Designing an antibody against an acidic patch on a bacterial ATPase

This site on an ATPase from Pseudomonadota mixes carboxylates with nonpolar side chains on a largely helical surface. A binder has to cover the nonpolar parts while replacing the hydrogen bonds that the acids lose when water is displaced.

Target sequence: MAVVVFIGDEVSAAGFRLAGAEVLVPEPDDVEDSFLALRSETDLVLLTADAAGRIGKAHLKGALRAGRPLIAIVPDCRNRVAPPDLEHDLRRILGLEL

Starting antibody Fv: VH: QVQLQESGPGLVKPSETLSLTCTVSGFFSRYMRHHWVRQAPGKGLEWLGVIYLDVSTHYNTPFTSRLTISVDTSKNQFSLKLSSVTAADTAVYYCARLTTSGSAHWGQGTLVTVSS VL: EIVLTQSPDFQSVTPKEKVTITCRASQSVDEYLHWYQQKPDQSPKLLIKHVSTLQSGIPSRFSGSGSGTDFTLTINSLEAEDAATYYCQQSASDLFTFGQGTKLEIK

Predicted structure:
Amino acid sequence: MAVVVFIGDEVSAAGFRLAGAEVLVPEPDDVEDSFLALRSETDLVLLTADAAGRIGKAHLKGALRAGRPLIAIVPDCRNRVAPPDLEHDLRRILGLEL
Amino acid sequence: QVQLQESGPGLVKPSETLSLTCTVSGFFSRYMRHHWVRQAPGKGLEWLGVIYLDVSTHYNTPFTSRLTISVDTSKNQFSLKLSSVTAADTAVYYCARLTTSGSAHWGQGTLVTVSS
Amino acid sequence: EIVLTQSPDFQSVTPKEKVTITCRASQSVDEYLHWYQQKPDQSPKLLIKHVSTLQSGIPSRFSGSGSGTDFTLTINSLEAEDAATYYCQQSASDLFTFGQGTKLEIK
Repeated sequence: MAVVVFIGDEVSAAGFRLAGAEVLVPEPDDVEDSFLALRSETDLVLLTADAAGRIGKAHLKGALRAGRPLIAIVPDCRNRVAPPDLEHDLRRILGLEL
Repeated sequence: QVQLQESGPGLVKPSETLSLTCTVSGFFSRYMRHHWVRQAPGKGLEWLGVIYLDVSTHYNTPFTSRLTISVDTSKNQFSLKLSSVTAADTAVYYCARLTTSGSAHWGQGTLVTVSS
Repeated sequence: EIVLTQSPDFQSVTPKEKVTITCRASQSVDEYLHWYQQKPDQSPKLLIKHVSTLQSGIPSRFSGSGSGTDFTLTINSLEAEDAATYYCQQSASDLFTFGQGTKLEIK
């Protein structure tokens, strides 16, 4: 079972929530701690660029070297419409293929 | 805004268990960490421990045998139990959201007196 | 356990003087060193996070510096309301610790 967590802003979260990701919208000072609190069972963390910038580089590099969770920087959706292909791709990653 | 408030009995008898609850209002997430800190009268701040909502805990070494921190997500509450108390456990007890950036969110603190 | 040792324990100071409080860590805490102010019967108040970043609403007369194991809190021109106890705190490990505190009094 894939566990996907999104960390970012409420506007950018909407499409990922519909695709089945757990959504976190922490206060700016809580972003790093929220990332560090992720369970070992988390498979993928989706970060907005702003959220990624609030996490110490050593912590991000540590997670990348451990290979868990996987980390992806995702676009800010405030100026974009979420395409159907994006939702379909997330469903494949989460194991919810139709 | 996040707000925290401690509650519980202000007087505990020696050898009994001290039990406190911290109620969190505002944003509540299973990835937040919540801490307990205490301060004996006229003394400094002493970190007691932390709980994550996945029930992972880390306790300050002197307290590992007596301290239990727990969470009730349905009530947005975190609890502290300290067993076998003595007069040395008399202190103001704070709950706090200490993060890697420190903490701007502290409860008001509650005095617990251990006395016969 | 990372031990934080503050100096001095007490300091009696004249208004408008510069005050310096030091915090020494038993091992490197990198940038995860924070400063708090606590007045009698109040909860601690975060002053400075990550060594030198002022918390919102904190007067600019407060500043922090240092790295690794040696850190300093400076009050550039002391005001009467700054009489309080000051604590350093590290978040570099999952076992957070505080310094023993520095009490400032007004002469």

All structures and effects on binding here are computed, not measured. Antibody residues are marked HC (heavy chain) or LC (light chain), and unmarked residues belong to the target. Numbering is sequential along each chain. Each candidate is built on the incumbent, the best design so far, and compared with it.

Problem 1. HC Ser29 grazes Leu24, HC Arg30 and HC Arg33 form salt bridges with Glu22 and Asp33 respectively, and HC Thr99 rests against Asp33. What does HC Ser29→Gly/HC Arg30→Lys/HC Arg33→Pro/HC Thr99→Tyr do?

Solution. The candidate is predicted to bind worse, and the starting design stays. No reliable pose emerges, though proline cannot keep the salt bridge to Asp33, a plausible cost.

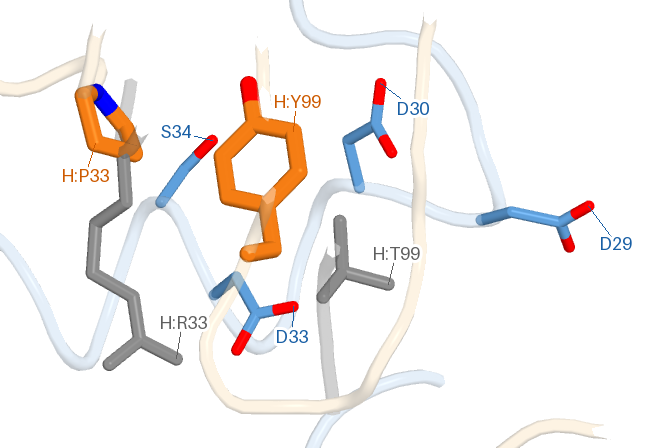
HC Thr99→Tyr and HC Arg33→Pro near Asp29, Asp30 and Asp33, with old side chains gray, new ones orange and target residues blue. Here and below, any dashes link polar atoms that lie close in one sampled model; a bond that most other predictions lack is treated as absent in the text.

Problem 2. HC Met32 has no steady contact, and HC Tyr52 lies against Ala37. How does HC Met32→Gln/HC Tyr52→Trp fare?

Solution. It is predicted to bind far better and becomes the incumbent. The glutamine hydrogen-bonds to Asp30, and the tryptophan covers Leu36 and Ala37. The pose shifts, adding hydrogen bonds from HC Ser103 to Asp29 and LC Tyr32 to Glu32, while HC Arg97 loses its salt bridge to Asp30. An amide donor probably suits the acid, and a broader ring the nonpolar patch, but their contributions cannot be separated.

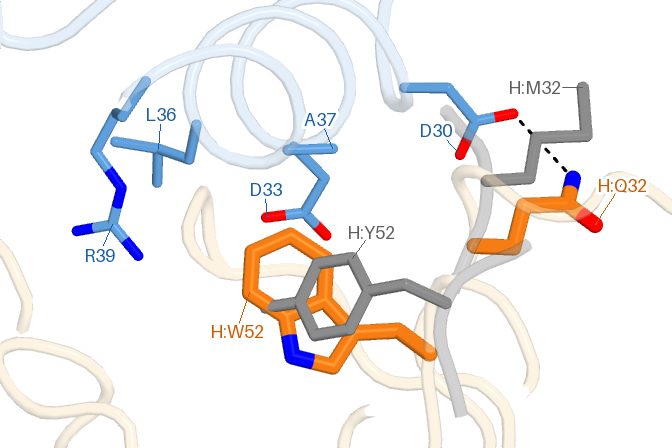
HC Tyr52→Trp and HC Met32→Gln with Asp30, Leu36 and Ala37.

Problem 3. HC Arg30 now brushes Glu41, HC Arg33 pairs with Asp33, HC Ser101 grazes Asp29 and Glu32, and LC Ala92 has no steady partner. What follows from HC Arg30→Lys/HC Arg33→Lys/HC Ser101→Arg/LC Ala92→Leu?

Solution. The set is expected to enhance affinity and is kept. HC Lys33 preserves the salt bridge, while HC Arg101 lies along Arg54 and hydrogen-bonds to its backbone. LC Leu92 skims Ala58 and His59, and HC Lys30 makes no lasting contact. Arginine's longer reach may contribute.

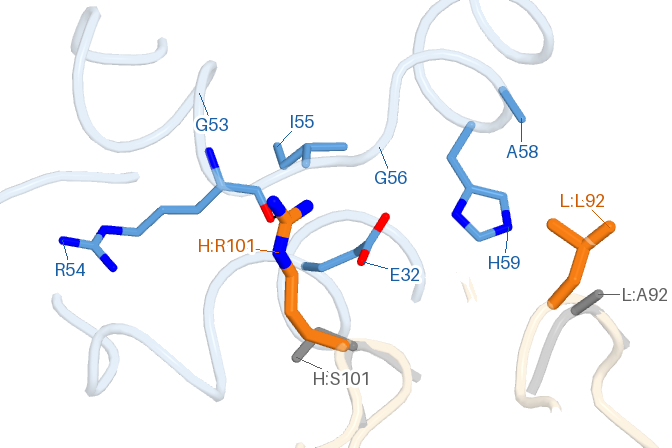
HC Ser101→Arg and LC Ala92→Leu with Arg54, Ala58 and His59.

Problem 4. HC Leu53 touches Ala37, HC Thr99 grazes Asp29, Asp30 and Asp33, and HC Ser103 hydrogen-bonds to Asp29. LC Tyr32 hydrogen-bonds to Glu32, His59 and the Gly56 backbone. What about HC Leu53→Val/HC Thr99→Asp/HC Ser103→Leu/LC Tyr32→Trp?

Solution. This candidate is predicted to bind far worse, with no dependable pose. Removing hydroxyls and adding a carboxylate beside the target's acids are possible causes.

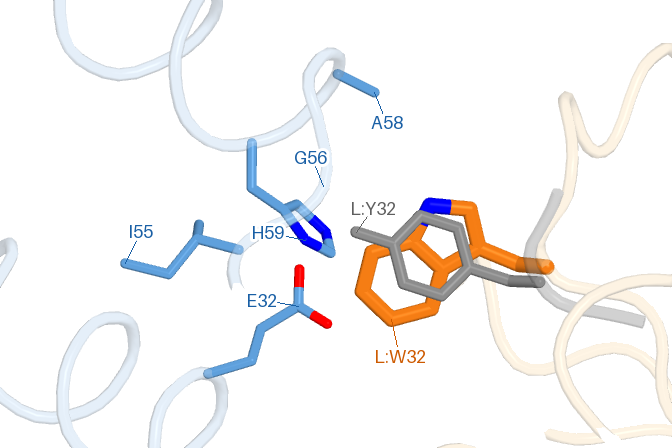
LC Tyr32→Trp, overlaid on the earlier pose, with Glu32, Gly56 and His59.

Problem 5. HC Asp54 makes no steady contact with the target. What is the effect of HC Asp54→Gly?

Solution. The substitution is expected to enhance affinity and carries forward. Glycine makes no contact either, but HC Lys30 gains a salt bridge to Glu22, HC Tyr31 meets Leu38, and HC Val55 replaces HC Leu53 against Ala37. A freer backbone, or less negative charge facing an acidic target, may explain the gain.

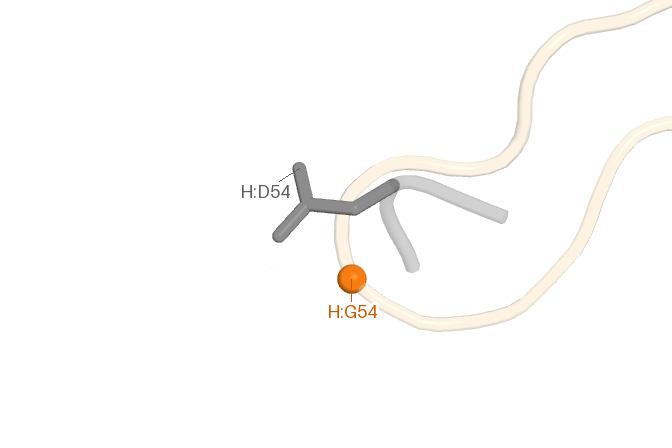
HC Asp54→Gly, with no target residue close enough to draw.

Problem 6. HC Thr99 still only brushes Asp29, Asp30 and Asp33. How does HC Thr99→Pro compare?

Solution. It is predicted to bind worse and is dropped. Proline settles against Asp29 and HC Trp52 reaches Asp33, among other packing changes. However, the salt bridge from HC Lys30 to Glu22 and the hydrogen bond from HC Ser103 to Asp29 disappear, which may outweigh the gains in this background.

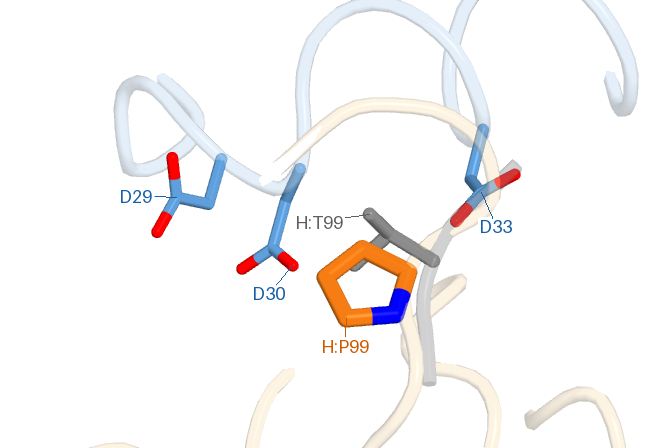
HC Thr99→Pro with Asp29, Asp30 and Asp33.

Problem 7. Hydrogen bonds link HC Gln32 to Asp30, HC Thr100 to Asp33, and LC Tyr32 to Glu32 and His59, while HC Thr99 skims the aspartates. What does HC Gln32→Asn/HC Thr99→Tyr/HC Thr100→Tyr/LC Tyr32→Ser do?

Solution. These substitutions are expected to reduce affinity greatly. The pose is too uncertain to show why, but the shortened side chains may miss their partners and the new rings may crowd the helix.

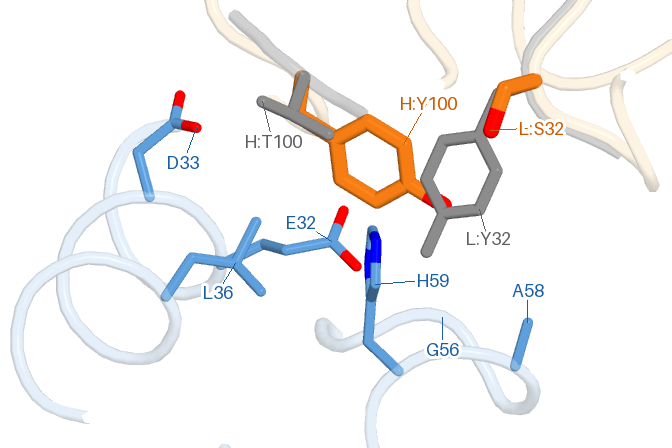
HC Thr100→Tyr and LC Tyr32→Ser, overlaid on the earlier pose, with Glu32, Asp33 and His59.

Problem 8. HC Ser29 grazes Asp30, and LC Tyr32 spans Glu32 and His59. Asp29 takes a hydrogen bond from HC Ser103 and a salt bridge from LC Lys49. How does HC Ser29→Met/HC Ser103→Ala/LC Tyr32→Arg/LC Lys49→Arg fare?

Solution. The candidate is predicted to bind far worse. LC Arg32 pairs with Glu32 but abandons His59, LC Arg49 keeps the bridge to Asp29, and the methionine merely brushes Val25. The alanine touches Asp29 without a hydrogen bond, and HC Gln32 loses its bond to Asp30. Added positive charge apparently cannot make up for these losses.

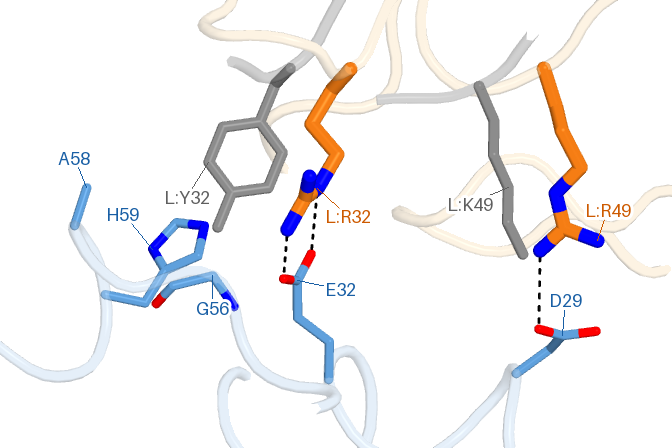
LC Tyr32→Arg and LC Lys49→Arg with Asp29, Glu32 and His59.

Problem 9. Neither HC Ser56 nor LC Glu31 steadily touches the target. What follows from HC Ser56→Asn/LC Glu31→Asp?

Solution. The pair is expected to reduce affinity. Neither new residue makes contact, so the effect is probably indirect: the interactions gained in candidate 5 vanish, and HC Leu53 returns to Ala37.

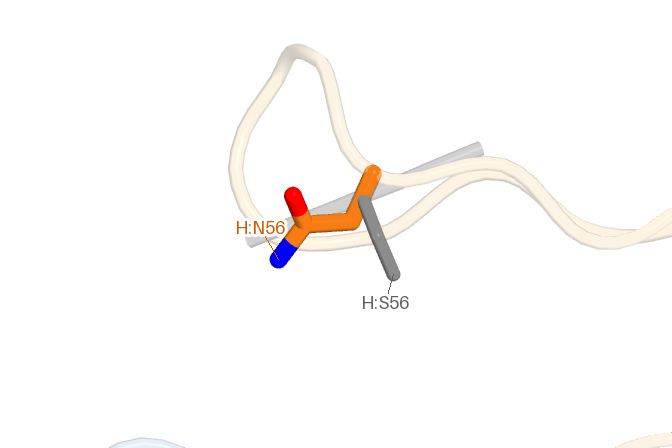
HC Ser56→Asn, with no target residue near enough to show.

Problem 10. HC Thr99 lightly touches the aspartates, while HC His34, LC Glu31 and LC Gln55 lack steady contacts. What about HC His34→Phe/HC Thr99→Pro/LC Glu31→Asp/LC Gln55→Ala?

Solution. Predicted to bind better, this candidate becomes the incumbent. Of the new residues, only proline meets the target, at Asp29. HC Trp52 gains Asp33, HC Arg101 moves from Arg54 to Gly56, HC Lys30 leaves Glu22, and HC Thr100 leaves Leu36. Unlike in candidate 6, HC Ser103 gains a backbone hydrogen bond to Asp29. Since proline alone is unfavorable, its companions may help the loop accommodate it.

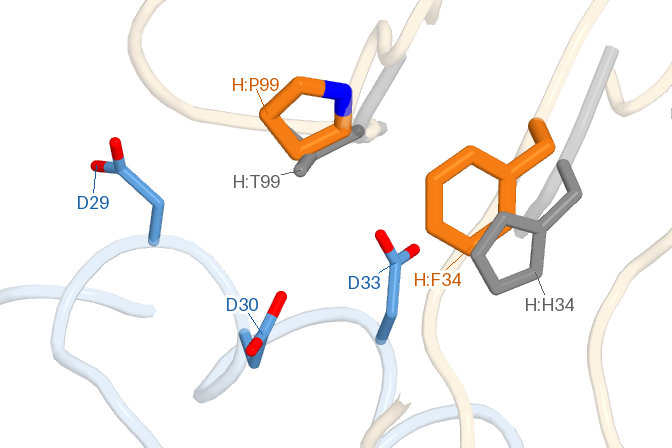
HC Thr99→Pro and HC His34→Phe with Asp29, Asp30 and Asp33.

Problem 11. HC Thr100 rests on Glu32 and hydrogen-bonds to Asp33 through both backbone and side chain. What does HC Thr100→Tyr do?

Solution. It is expected to reduce affinity sharply. Tyrosine keeps the backbone bond and lies against Leu36 and Arg39, but the side-chain bond is lost. The pose shifts, breaking the salt bridge from HC Lys33 to Asp33. The ring probably holds its hydroxyl too far out to replace threonine's.

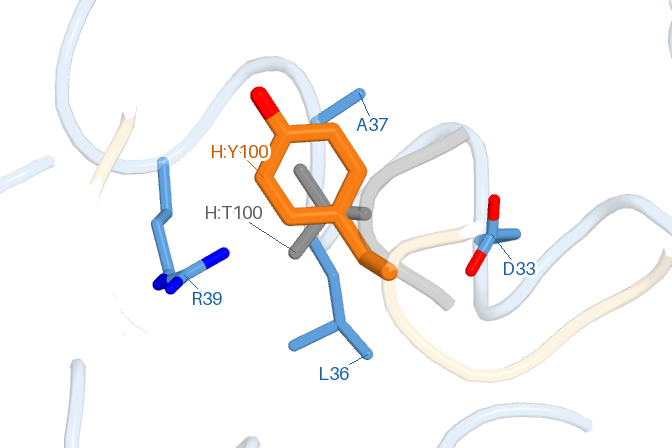
HC Thr100→Tyr with Asp33, Leu36 and Arg39, the old binder overlaid on the new pose.

Problem 12. HC Tyr31 nestles among Leu24, Ser34, Ala37 and Leu38, and HC Gly102 grazes Asp29. LC Asp30 touches Ala58, and LC Tyr32 engages Glu32, Gly56 and His59. How does HC Tyr31→His/HC Gly102→Asp/LC Asp30→Ser/LC Tyr32→Asp compare?

Solution. It is predicted to bind far worse and yields no trustworthy pose. Lost aromatic packing and repulsion from Asp29 and Glu32 are both plausible reasons.

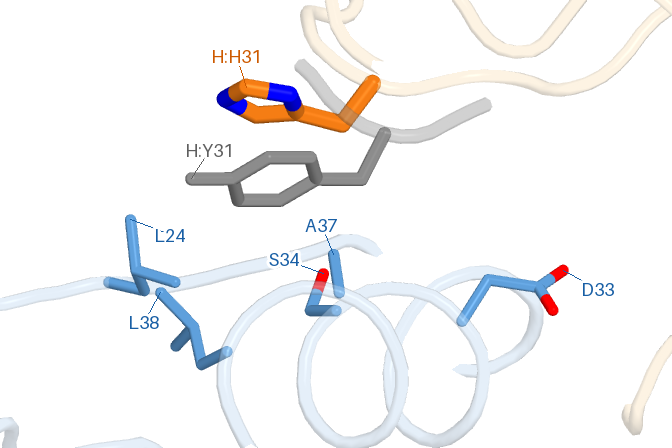
HC Tyr31→His, overlaid on the earlier pose, with Leu24, Ala37 and Leu38.

Problem 13. HC Gln32 hydrogen-bonds to Asp30, and HC Trp52 covers Asp33, Leu36 and Ala37. HC Arg101 lies along Glu32, Ile55 and Gly56, and LC Leu92 skims Ala58 and His59. What follows from HC Gln32→Met/HC Trp52→Tyr/HC Arg101→Ser/LC Leu92→Phe?

Solution. The set is expected to reduce affinity. The tyrosine hydrogen-bonds to Ser34, the serine bonds to the Asp29 backbone, and the phenylalanine presses on Ala58 and His59. Yet methionine only grazes Asp30, and a shifted pose pulls HC Tyr31 off Ser34, Ala37 and Leu38, which probably costs more.

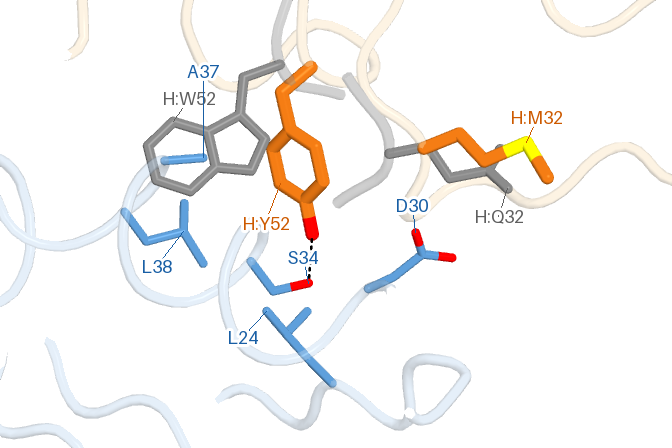
HC Trp52→Tyr and HC Gln32→Met with Asp30, Ser34 and Ala37, the old binder overlaid on the new pose.

Problem 14. HC Tyr31 and HC Trp52 cover the patch around Ala37, HC Gln32 bonds to Asp30, and the HC Ser103 backbone bonds to Asp29. What about HC Tyr31→Val/HC Gln32→Pro/HC Trp52→Asn/HC Ser103→Gly?

Solution. This candidate is predicted to bind far worse. In a shifted pose, valine just brushes Asp30, asparagine retains only Ala37, and glycine loses contact. Proline sits against Asp30, Asp33 and Ser34 but cannot donate a hydrogen bond. The smaller side chains likely leave the nonpolar patch poorly covered.

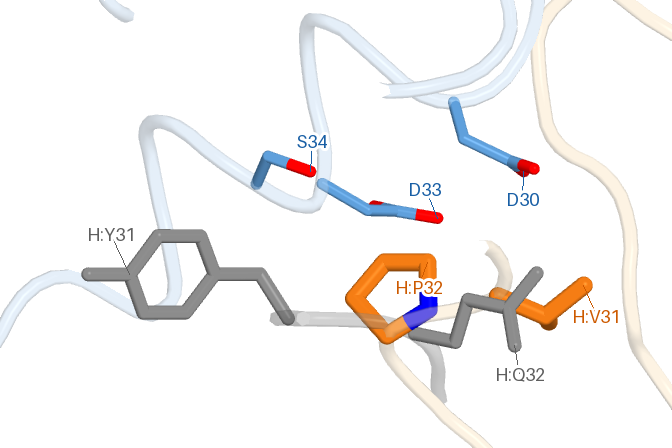
HC Tyr31→Val and HC Gln32→Pro with Asp30, Asp33 and Ser34, the old binder overlaid on the new pose.

Problem 15. HC Val55 touches Ala37, HC Arg97 again forms a salt bridge with Asp30, HC Ser103 bonds to Asp29, and LC Asp30 meets Ala58. How does HC Val55→Asp/HC Arg97→His/HC Ser103→Thr/LC Asp30→Glu fare?

Solution. Together they are expected to reduce affinity greatly. The aspartate loses Ala37, the other new residues only graze the old partners, and HC Gln32 releases Asp30. Histidine, shorter and mostly neutral, is probably a poor substitute for arginine, though its share is not isolated.

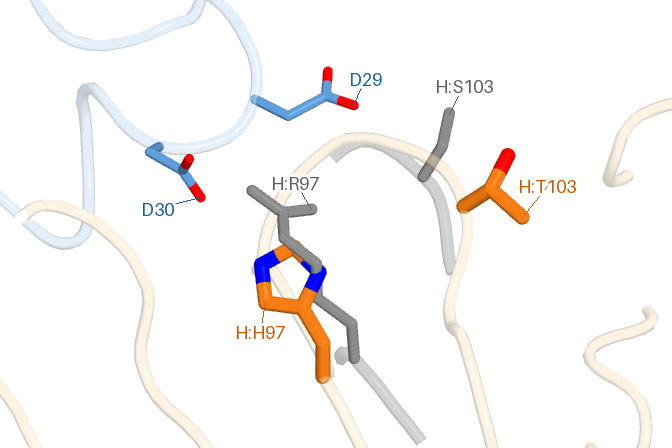
HC Arg97→His and HC Ser103→Thr with Asp29 and Asp30.

The best design is candidate 10, which also carries the substitutions of candidates 2, 3 and 5. It is predicted to bind far better than the start, with a confidently modelled interface.

Final design: VH: QVQLQESGPGLVKPSETLSLTCTVSGFFSKYQKFHWVRQAPGKGLEWLGVIWLGVSTHYNTPFTSRLTISVDTSKNQFSLKLSSVTAADTAVYYCARLPTRGSAHWGQGTLVTVSS VL: EIVLTQSPDFQSVTPKEKVTITCRASQSVDDYLHWYQQKPDQSPKLLIKHVSTLASGIPSRFSGSGSGTDFTLTINSLEAEDAATYYCQQSLSDLFTFGQGTKLEIK

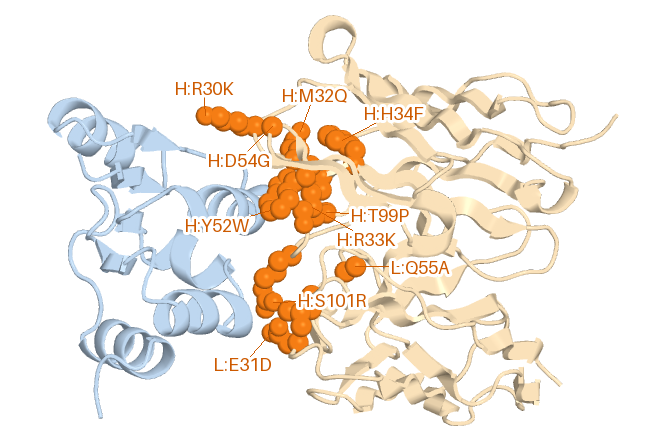
The final complex, with the target pale blue, the binder pale orange and side chains that differ from the start as orange spheres.

The predictions favor well-placed donors and cations for the target's acids: HC Gln32 and HC Arg97 at Asp30, HC Lys33 and compact HC Thr100 at Asp33, and the HC Ser103 backbone at Asp29. Around Ala37 they favor aromatic HC Tyr31 and HC Trp52 with nonpolar HC Val55. Near Glu32 and Gly56 they favor the long HC Arg101 and the ring and hydroxyl of LC Tyr32, which also holds His59. HC Gly54 appears to help indirectly, and HC Pro99 is favored only with accompanying substitutions.

They disfavor a bulky ring in place of HC Thr100. On the weaker evidence of combined substitutions, they also disfavor shrinking the interface aromatics, replacing LC Tyr32, and adding carboxylates beside the target's own.